Engineer: The target is a bacterial polymerase nucleotidyl transferase domain-containing protein.

Target sequence: MSVDHDTEAAVRRFLALITGRYDIAGAVIYGSRARGTHRPDSDVDVAVLLRGEHKRTLPTTLAMADVAYDVFFDTGIDISPLPVWIDEWEHPETSSNPDLLRNINREGVWLEYGD

Starting minibinder: DRRELLERIDELAEELGVPISDRVQRALSRFPPRDLRAVLRRFEARRDRLAFRIILRALERFDN

All structures and binding effects here are computed, not measured.

Say we put Phe31His/Arg46Glu/Asp48Glu into the binder. Gain, loss, or no real change?

Analyst: A large predicted loss. Binder Phe31 rested on target Leu58, Arg46 paired with target Asp70, and Asp48 hydrogen-bonded to target Tyr69. The variant cannot be placed reliably. Glu46 may repel Asp70, but the mutations are not separated.

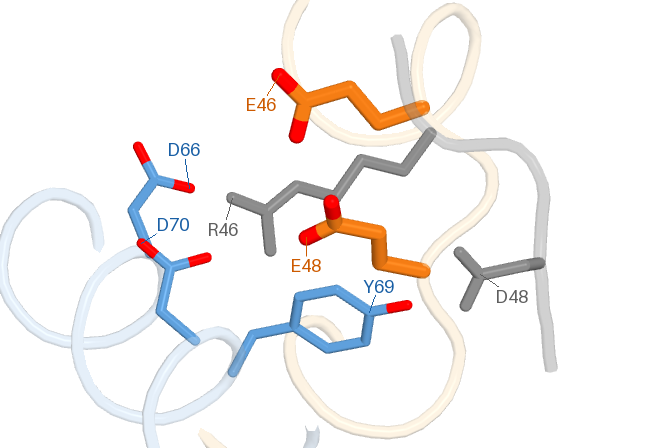
Arg46Glu/Asp48Glu near target Asp66, Tyr69 and Asp70, with old side chains gray, new ones orange and target residues blue. The close-ups each come from a single predicted structure, whose polar contacts are dashed; the text goes by what most predictions agree on, which may be fewer bonds.

Engineer: What's the effect of Asp48Glu/Arg61Tyr?

Analyst: Negative, as modelled. Binder Glu48 keeps the hydrogen bond to target Tyr69 but not the packing. In helix 4, binder Tyr61 gives up polar links to target Tyr30 and Asp45, stays on Leu82 and reaches Leu100. Either mutation could be responsible, and the starting design stays.

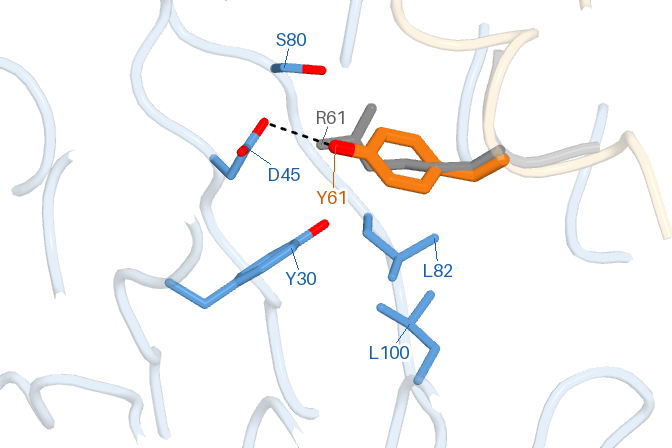
Arg61Tyr with target Tyr30, Asp45, Leu82 and Leu100.

Engineer: Does Ala38Glu/Leu50Thr gain or lose affinity?

Analyst: It gains predicted affinity and becomes the best design so far. In helix 3, binder Glu38 lies against target Leu62, which alanine only grazed. The smaller, more polar Thr50 keeps leucine's contacts with target Tyr69 and Phe72. Target Asp66 switches its salt bridge from binder Arg42 to Arg46, and binder Asn64 bonds to the backbone of target Ser96, so the benefit may be partly indirect.

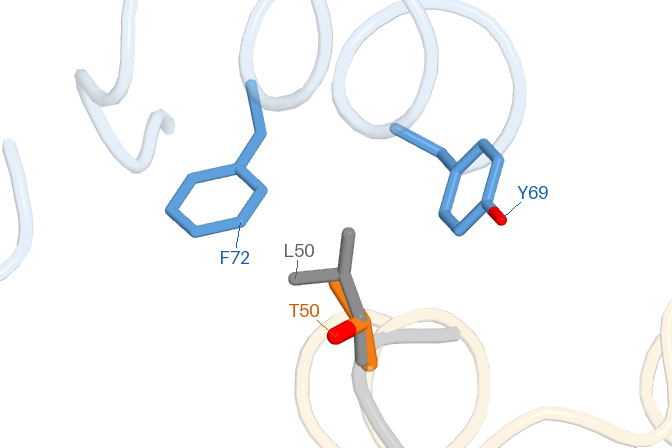
Leu50Thr beside target Tyr69 and Phe72.

Engineer: Consider Arg46Val/Arg57Ile. Does it raise, lower, or preserve binding?

Analyst: It lowers predicted binding sharply. Binder Arg46 paired with target Asp66 and Asp70 and leaned on Tyr69, whereas valine holds no lasting contact. Binder Ile57 still touches target Asp43 but cannot form arginine's salt bridges to Asp43 and Asp45. Losing charge pairing on this acidic surface probably hurts, though the two positions may not matter equally.

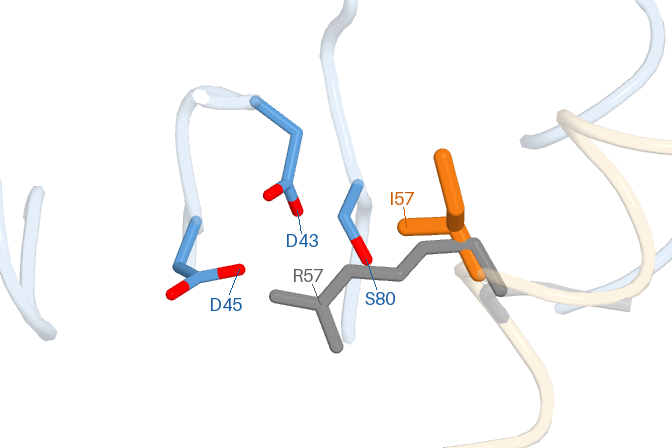
Arg57Ile with target Asp43, Asp45 and Ser80.

Engineer: Might Arg46Met/Ile54Glu/Leu59Phe be expected to bind differently?

Analyst: Yes, far poorer binding is expected, with no dependable placement. Binder position 46 again loses its charge, and Glu54 puts a carboxylate where isoleucine nestled against target Ala65, Ala68 and Tyr69. Both are plausible costs. Binder Leu59 only skimmed target Leu58 and Leu62, and phenylalanine's effect there is unclear.

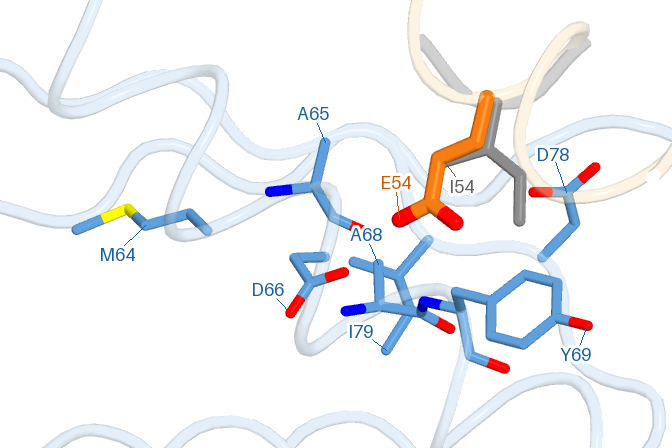
Ile54Glu laid onto the earlier pose, near target Ala65, Ala68, Tyr69 and Asp78.

Engineer: If Asp48Ser/Ala58Glu went in, would the complex be more or less stable?

Analyst: About equally stable, by prediction, so neither is kept. Binder Ser48 loses the hydrogen bond to target Tyr69, while Glu58 reaches target Thr61 and hydrogen-bonds to Ser80. Nearby salt bridges also rearrange, and the gains and losses may cancel.

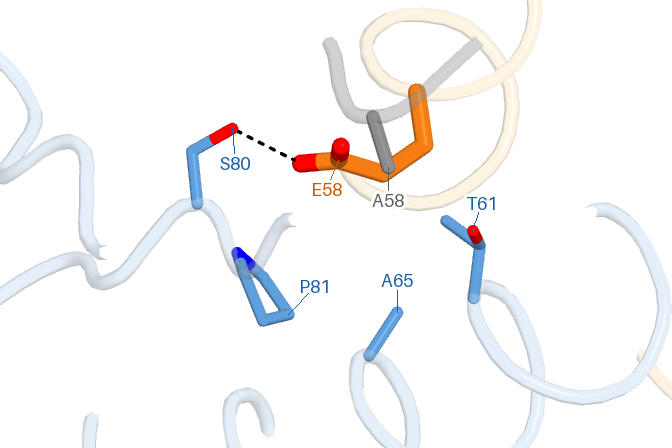
Ala58Glu with target Thr61, Ala65, Ser80 and Pro81.

Engineer: Say we introduce Ile54Met/Arg61Pro. Gain, loss, or no real change?

Analyst: A predicted gain, and both carry forward. The binder's flexible Met54 leaves target Ala65, keeps Ala68 and Tyr69, and extends to Phe72 and Asp78. Binder Pro61 stays on target Leu82, trading arginine's links to Tyr30 and Asp45 for a backbone hydrogen bond to Asn97. Proline often disrupts helices, but may be tolerated this near the chain's end.

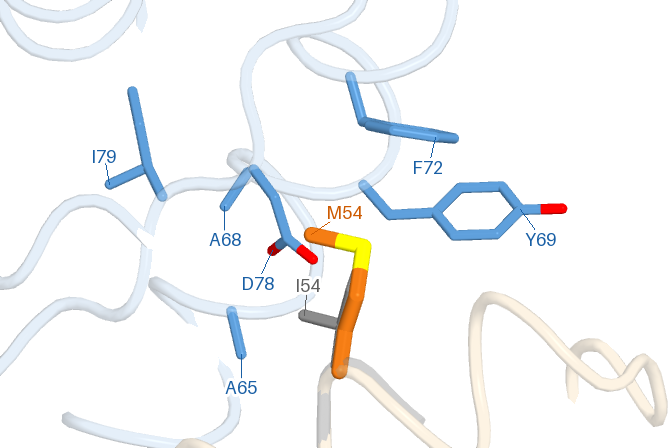
Ile54Met among target Ala68, Tyr69, Phe72 and Asp78.

Engineer: What does Asp1Ser/Arg42Ala/Asp48Asn do to binding?

Analyst: The computed effect is positive, making this the best design so far. Binder Ser1 stays off the target, and Asn48 holds target Tyr69 as aspartate did, without the charge. Binder Ala42 keeps target Leu62 but releases Ala63. Meanwhile binder Glu38 moves from target Leu62 to pair with Arg56, and binder Val39 and Asn64 meet target Leu58 and Asn97, respectively. Removing the arginine may free Glu38, though this round does not isolate that.

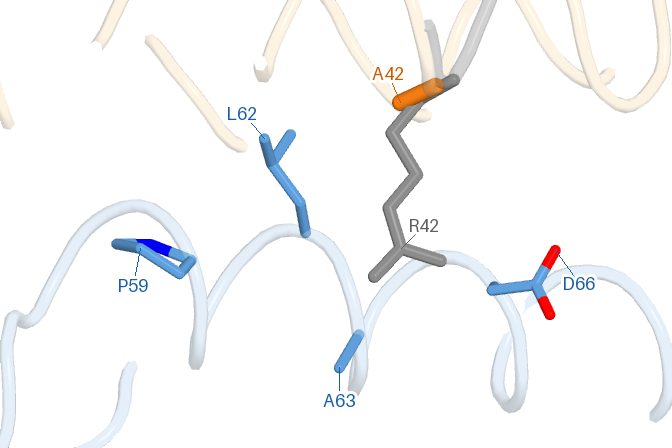
Arg42Ala near target Pro59, Leu62, Ala63 and Asp66.

Engineer: Does Glu38Arg/Ala42Gly/Leu59Ala gain or lose affinity against that design?

Analyst: It loses much of its predicted affinity, and its position on the target is uncertain. Binder Arg38 would face target Arg56 with a like charge in place of a salt bridge. Gly42 may loosen helix 3 and give up target Leu62, while Ala59 could weaken the binder's own packing.

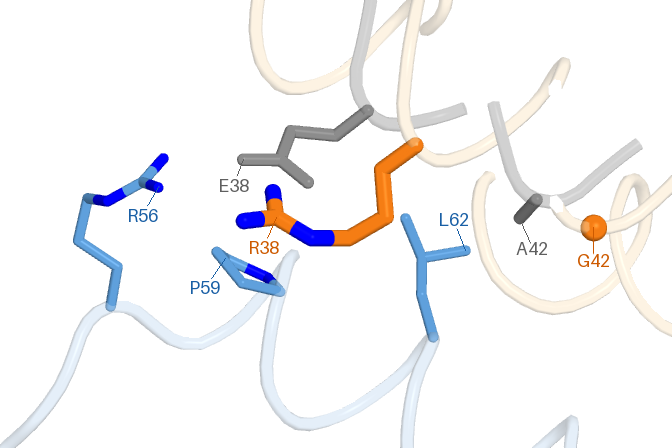
Glu38Arg/Ala42Gly with target Arg56, Pro59 and Leu62.

Engineer: Consider Pro61Phe/Asn64Ser. Is binding raised, lowered, or preserved?

Analyst: Greatly lowered, in the prediction. Binder Phe61 touches target Leu82 and Leu100, as tyrosine did, but lacks proline's backbone bond to Asn97. The shorter Ser64 lets go of target Ser96 and Asn97. Together they seem to detach the binder's tail from that loop.

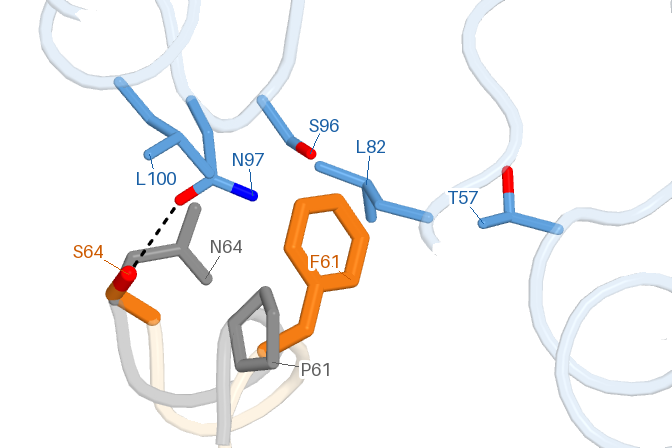
Pro61Phe/Asn64Ser with target Leu82, Ser96, Asn97 and Leu100.

Engineer: Might Ser29Glu/Arg47Pro change binding?

Analyst: No, similar binding is expected, and the pair is not kept. Binder position 29 in helix 2 and position 47 in a loop make no persistent target contact before or after.

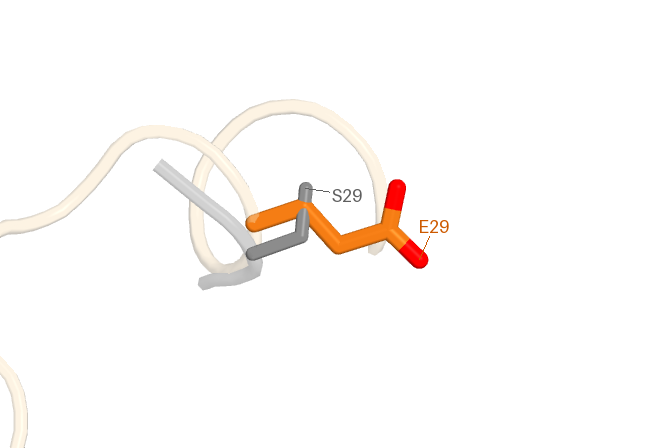
Ser29Glu, with no target residue close enough to draw.

Engineer: With Glu15Arg/Phe52Ala, would the complex be more or less stable?

Analyst: About equally stable, as modelled. Neither binder position, in helices 1 and 4, engages the target. Binder Val39 slips off target Leu58 at no evident cost, and the best design so far stands.

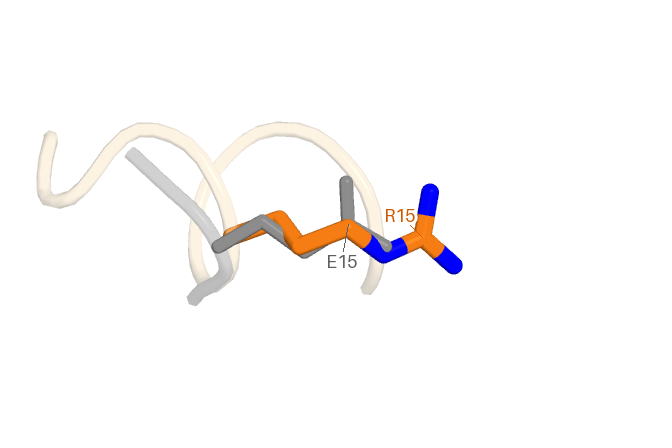
Glu15Arg, with no target residue within drawing range.

Engineer: Say we make Arg57Leu/Asn64Tyr. Gain, loss, or no real change?

Analyst: A predicted loss. Binder Leu57 gives up the salt bridges to target Asp43 and Asp45, though a backbone hydrogen bond to Ser80 appears. Binder Tyr64 stays against target Asn97 but loses the bond to Ser96. These more hydrophobic side chains may suit their polar surroundings poorly.

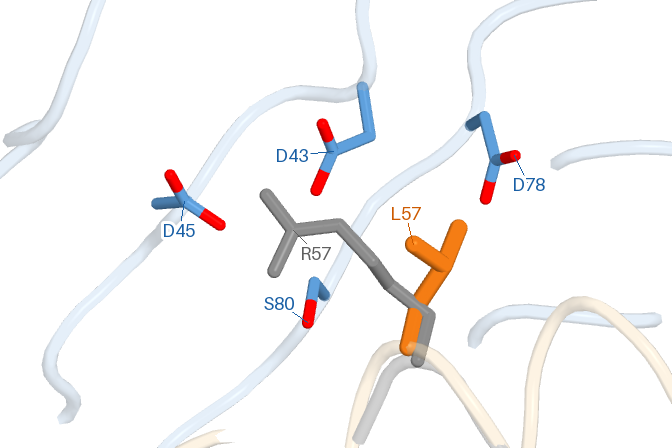
Arg57Leu with target Asp43, Asp45, Asp78 and Ser80.

Engineer: What's the effect of Phe31Met/Asp35Glu?

Analyst: Neutral, by prediction, so it is set aside. Binder Met31 covers target Leu58 as phenylalanine did, and Glu35 retains both that contact and the salt bridge to target Arg56. Each preserves the local chemistry.

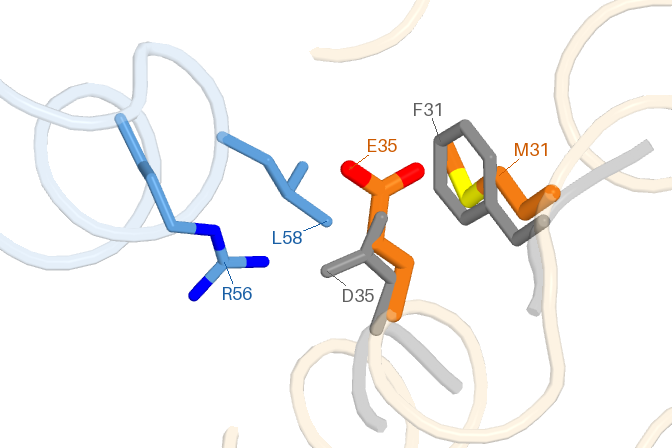
Phe31Met/Asp35Glu beside target Arg56 and Leu58.

Engineer: Does Ala58Leu/Phe62Leu gain or lose affinity?

Analyst: Predicted affinity falls steeply. Binder Phe62 lay across target Thr57, Leu58 and Thr61, but its replacement meets target Leu100 instead. The binder's new Leu58 presses on target Thr61, Ala65, Ser80 and Pro81. Binder Met54 loses target Phe72 and Asp78, and Pro61 loses target Leu82. Added bulk, the missing ring, or both may shift helix 4.

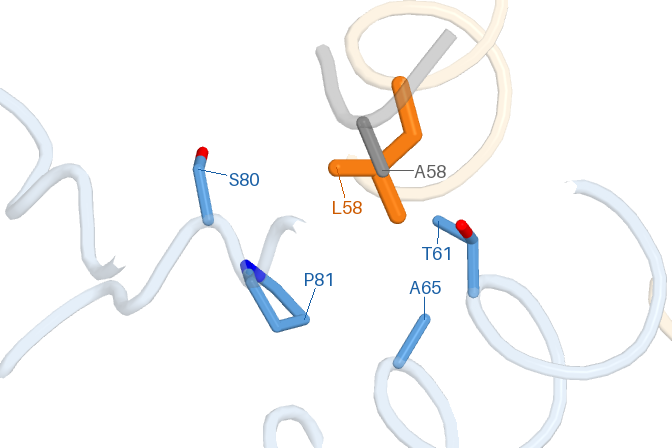
Ala58Leu with target Thr61, Ala65, Ser80 and Pro81.

Engineer: Consider Arg34Asp/Val39His. Does it raise, lower, or preserve binding?

Analyst: It lowers modelled binding greatly, and the binder sits differently. Binder Arg34 lay against target Arg56 despite their like charges, yet aspartate forms no salt bridge there. Binder His39 loses valine's contact with target Leu58. The contacts do not reveal which mutation drives the move.

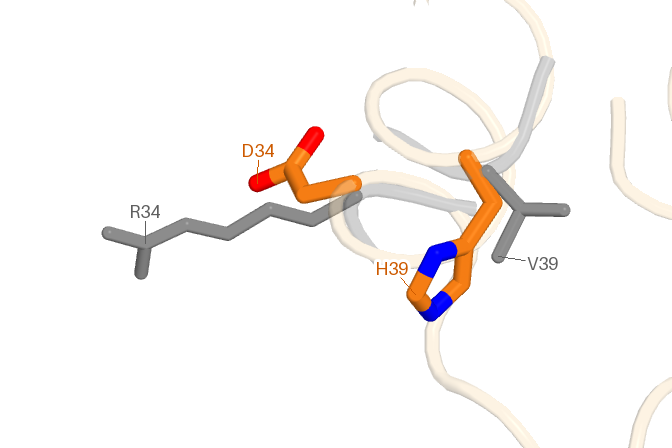
Arg34Asp/Val39His, with the old binder laid onto the new pose and no target residue near enough to draw.

Engineer: Might Arg57Glu/Asn64Gln be expected to bind differently?

Analyst: No, predicted binding is similar, and neither is adopted. Binder Glu57 loses the salt bridges and sits near the like charges of target Asp43 and Asp78, while gaining a backbone bond to Ser80. Binder Gln64 keeps target Asn97 but not Ser96. The contacts do not explain this tolerance, which suggests that Arg57's salt bridges are dispensable.

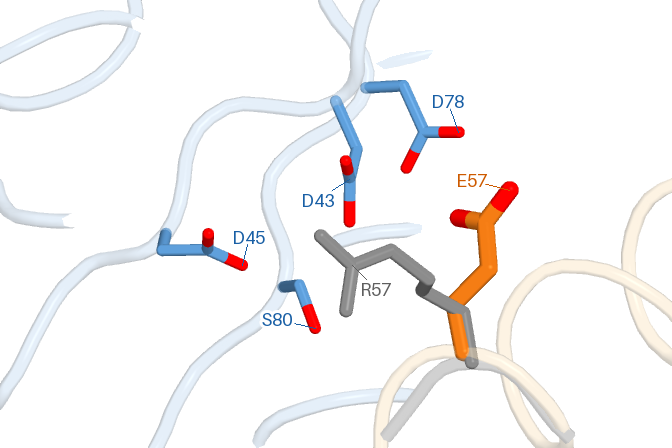
Arg57Glu with target Asp43, Asp45, Asp78 and Ser80.

Engineer: Which design is best overall?

Analyst: The one carrying Asp1Ser/Ala38Glu/Arg42Ala/Asp48Asn/Leu50Thr/Ile54Met/Arg61Pro. It is predicted to bind far better than the start, with a confidently modelled interface.

Final sequence: SRRELLERIDELAEELGVPISDRVQRALSRFPPRDLREVLRAFEARRNRTAFRMILRALEPFDN

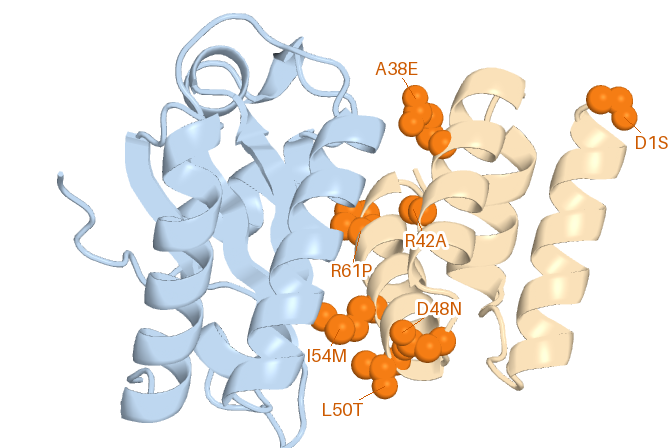
The final complex, with the target pale blue, the binder pale orange and side chains that differ from the start as orange spheres.

Engineer: What does this target want from a binder?

Analyst: The predictions favor a hydrophobic center bordered by matched charges. Around target Tyr69 and Phe72, that means binder Met54 and Thr50, with a hydrogen-bonding residue such as Asn48. Target Leu58 takes binder Phe62, Val39 and either phenylalanine or methionine at 31. Acidic binder residues at 35 and 38 meet target Arg56, while binder Arg46 meets target Asp66 and Asp70. Binder Ala42 suits target Leu62, and Pro61 with an amide at 64 holds the target's Asn97 loop.

They disfavor binders that lose Arg46 or Phe62, or carry an acid at 34 or 54, arginine at 38, histidine at 39, glycine at 42, leucine at 58, a hydrophobic residue at 57 or an aromatic one at 61. Each of these came with other mutations, so its individual cost remains an inference.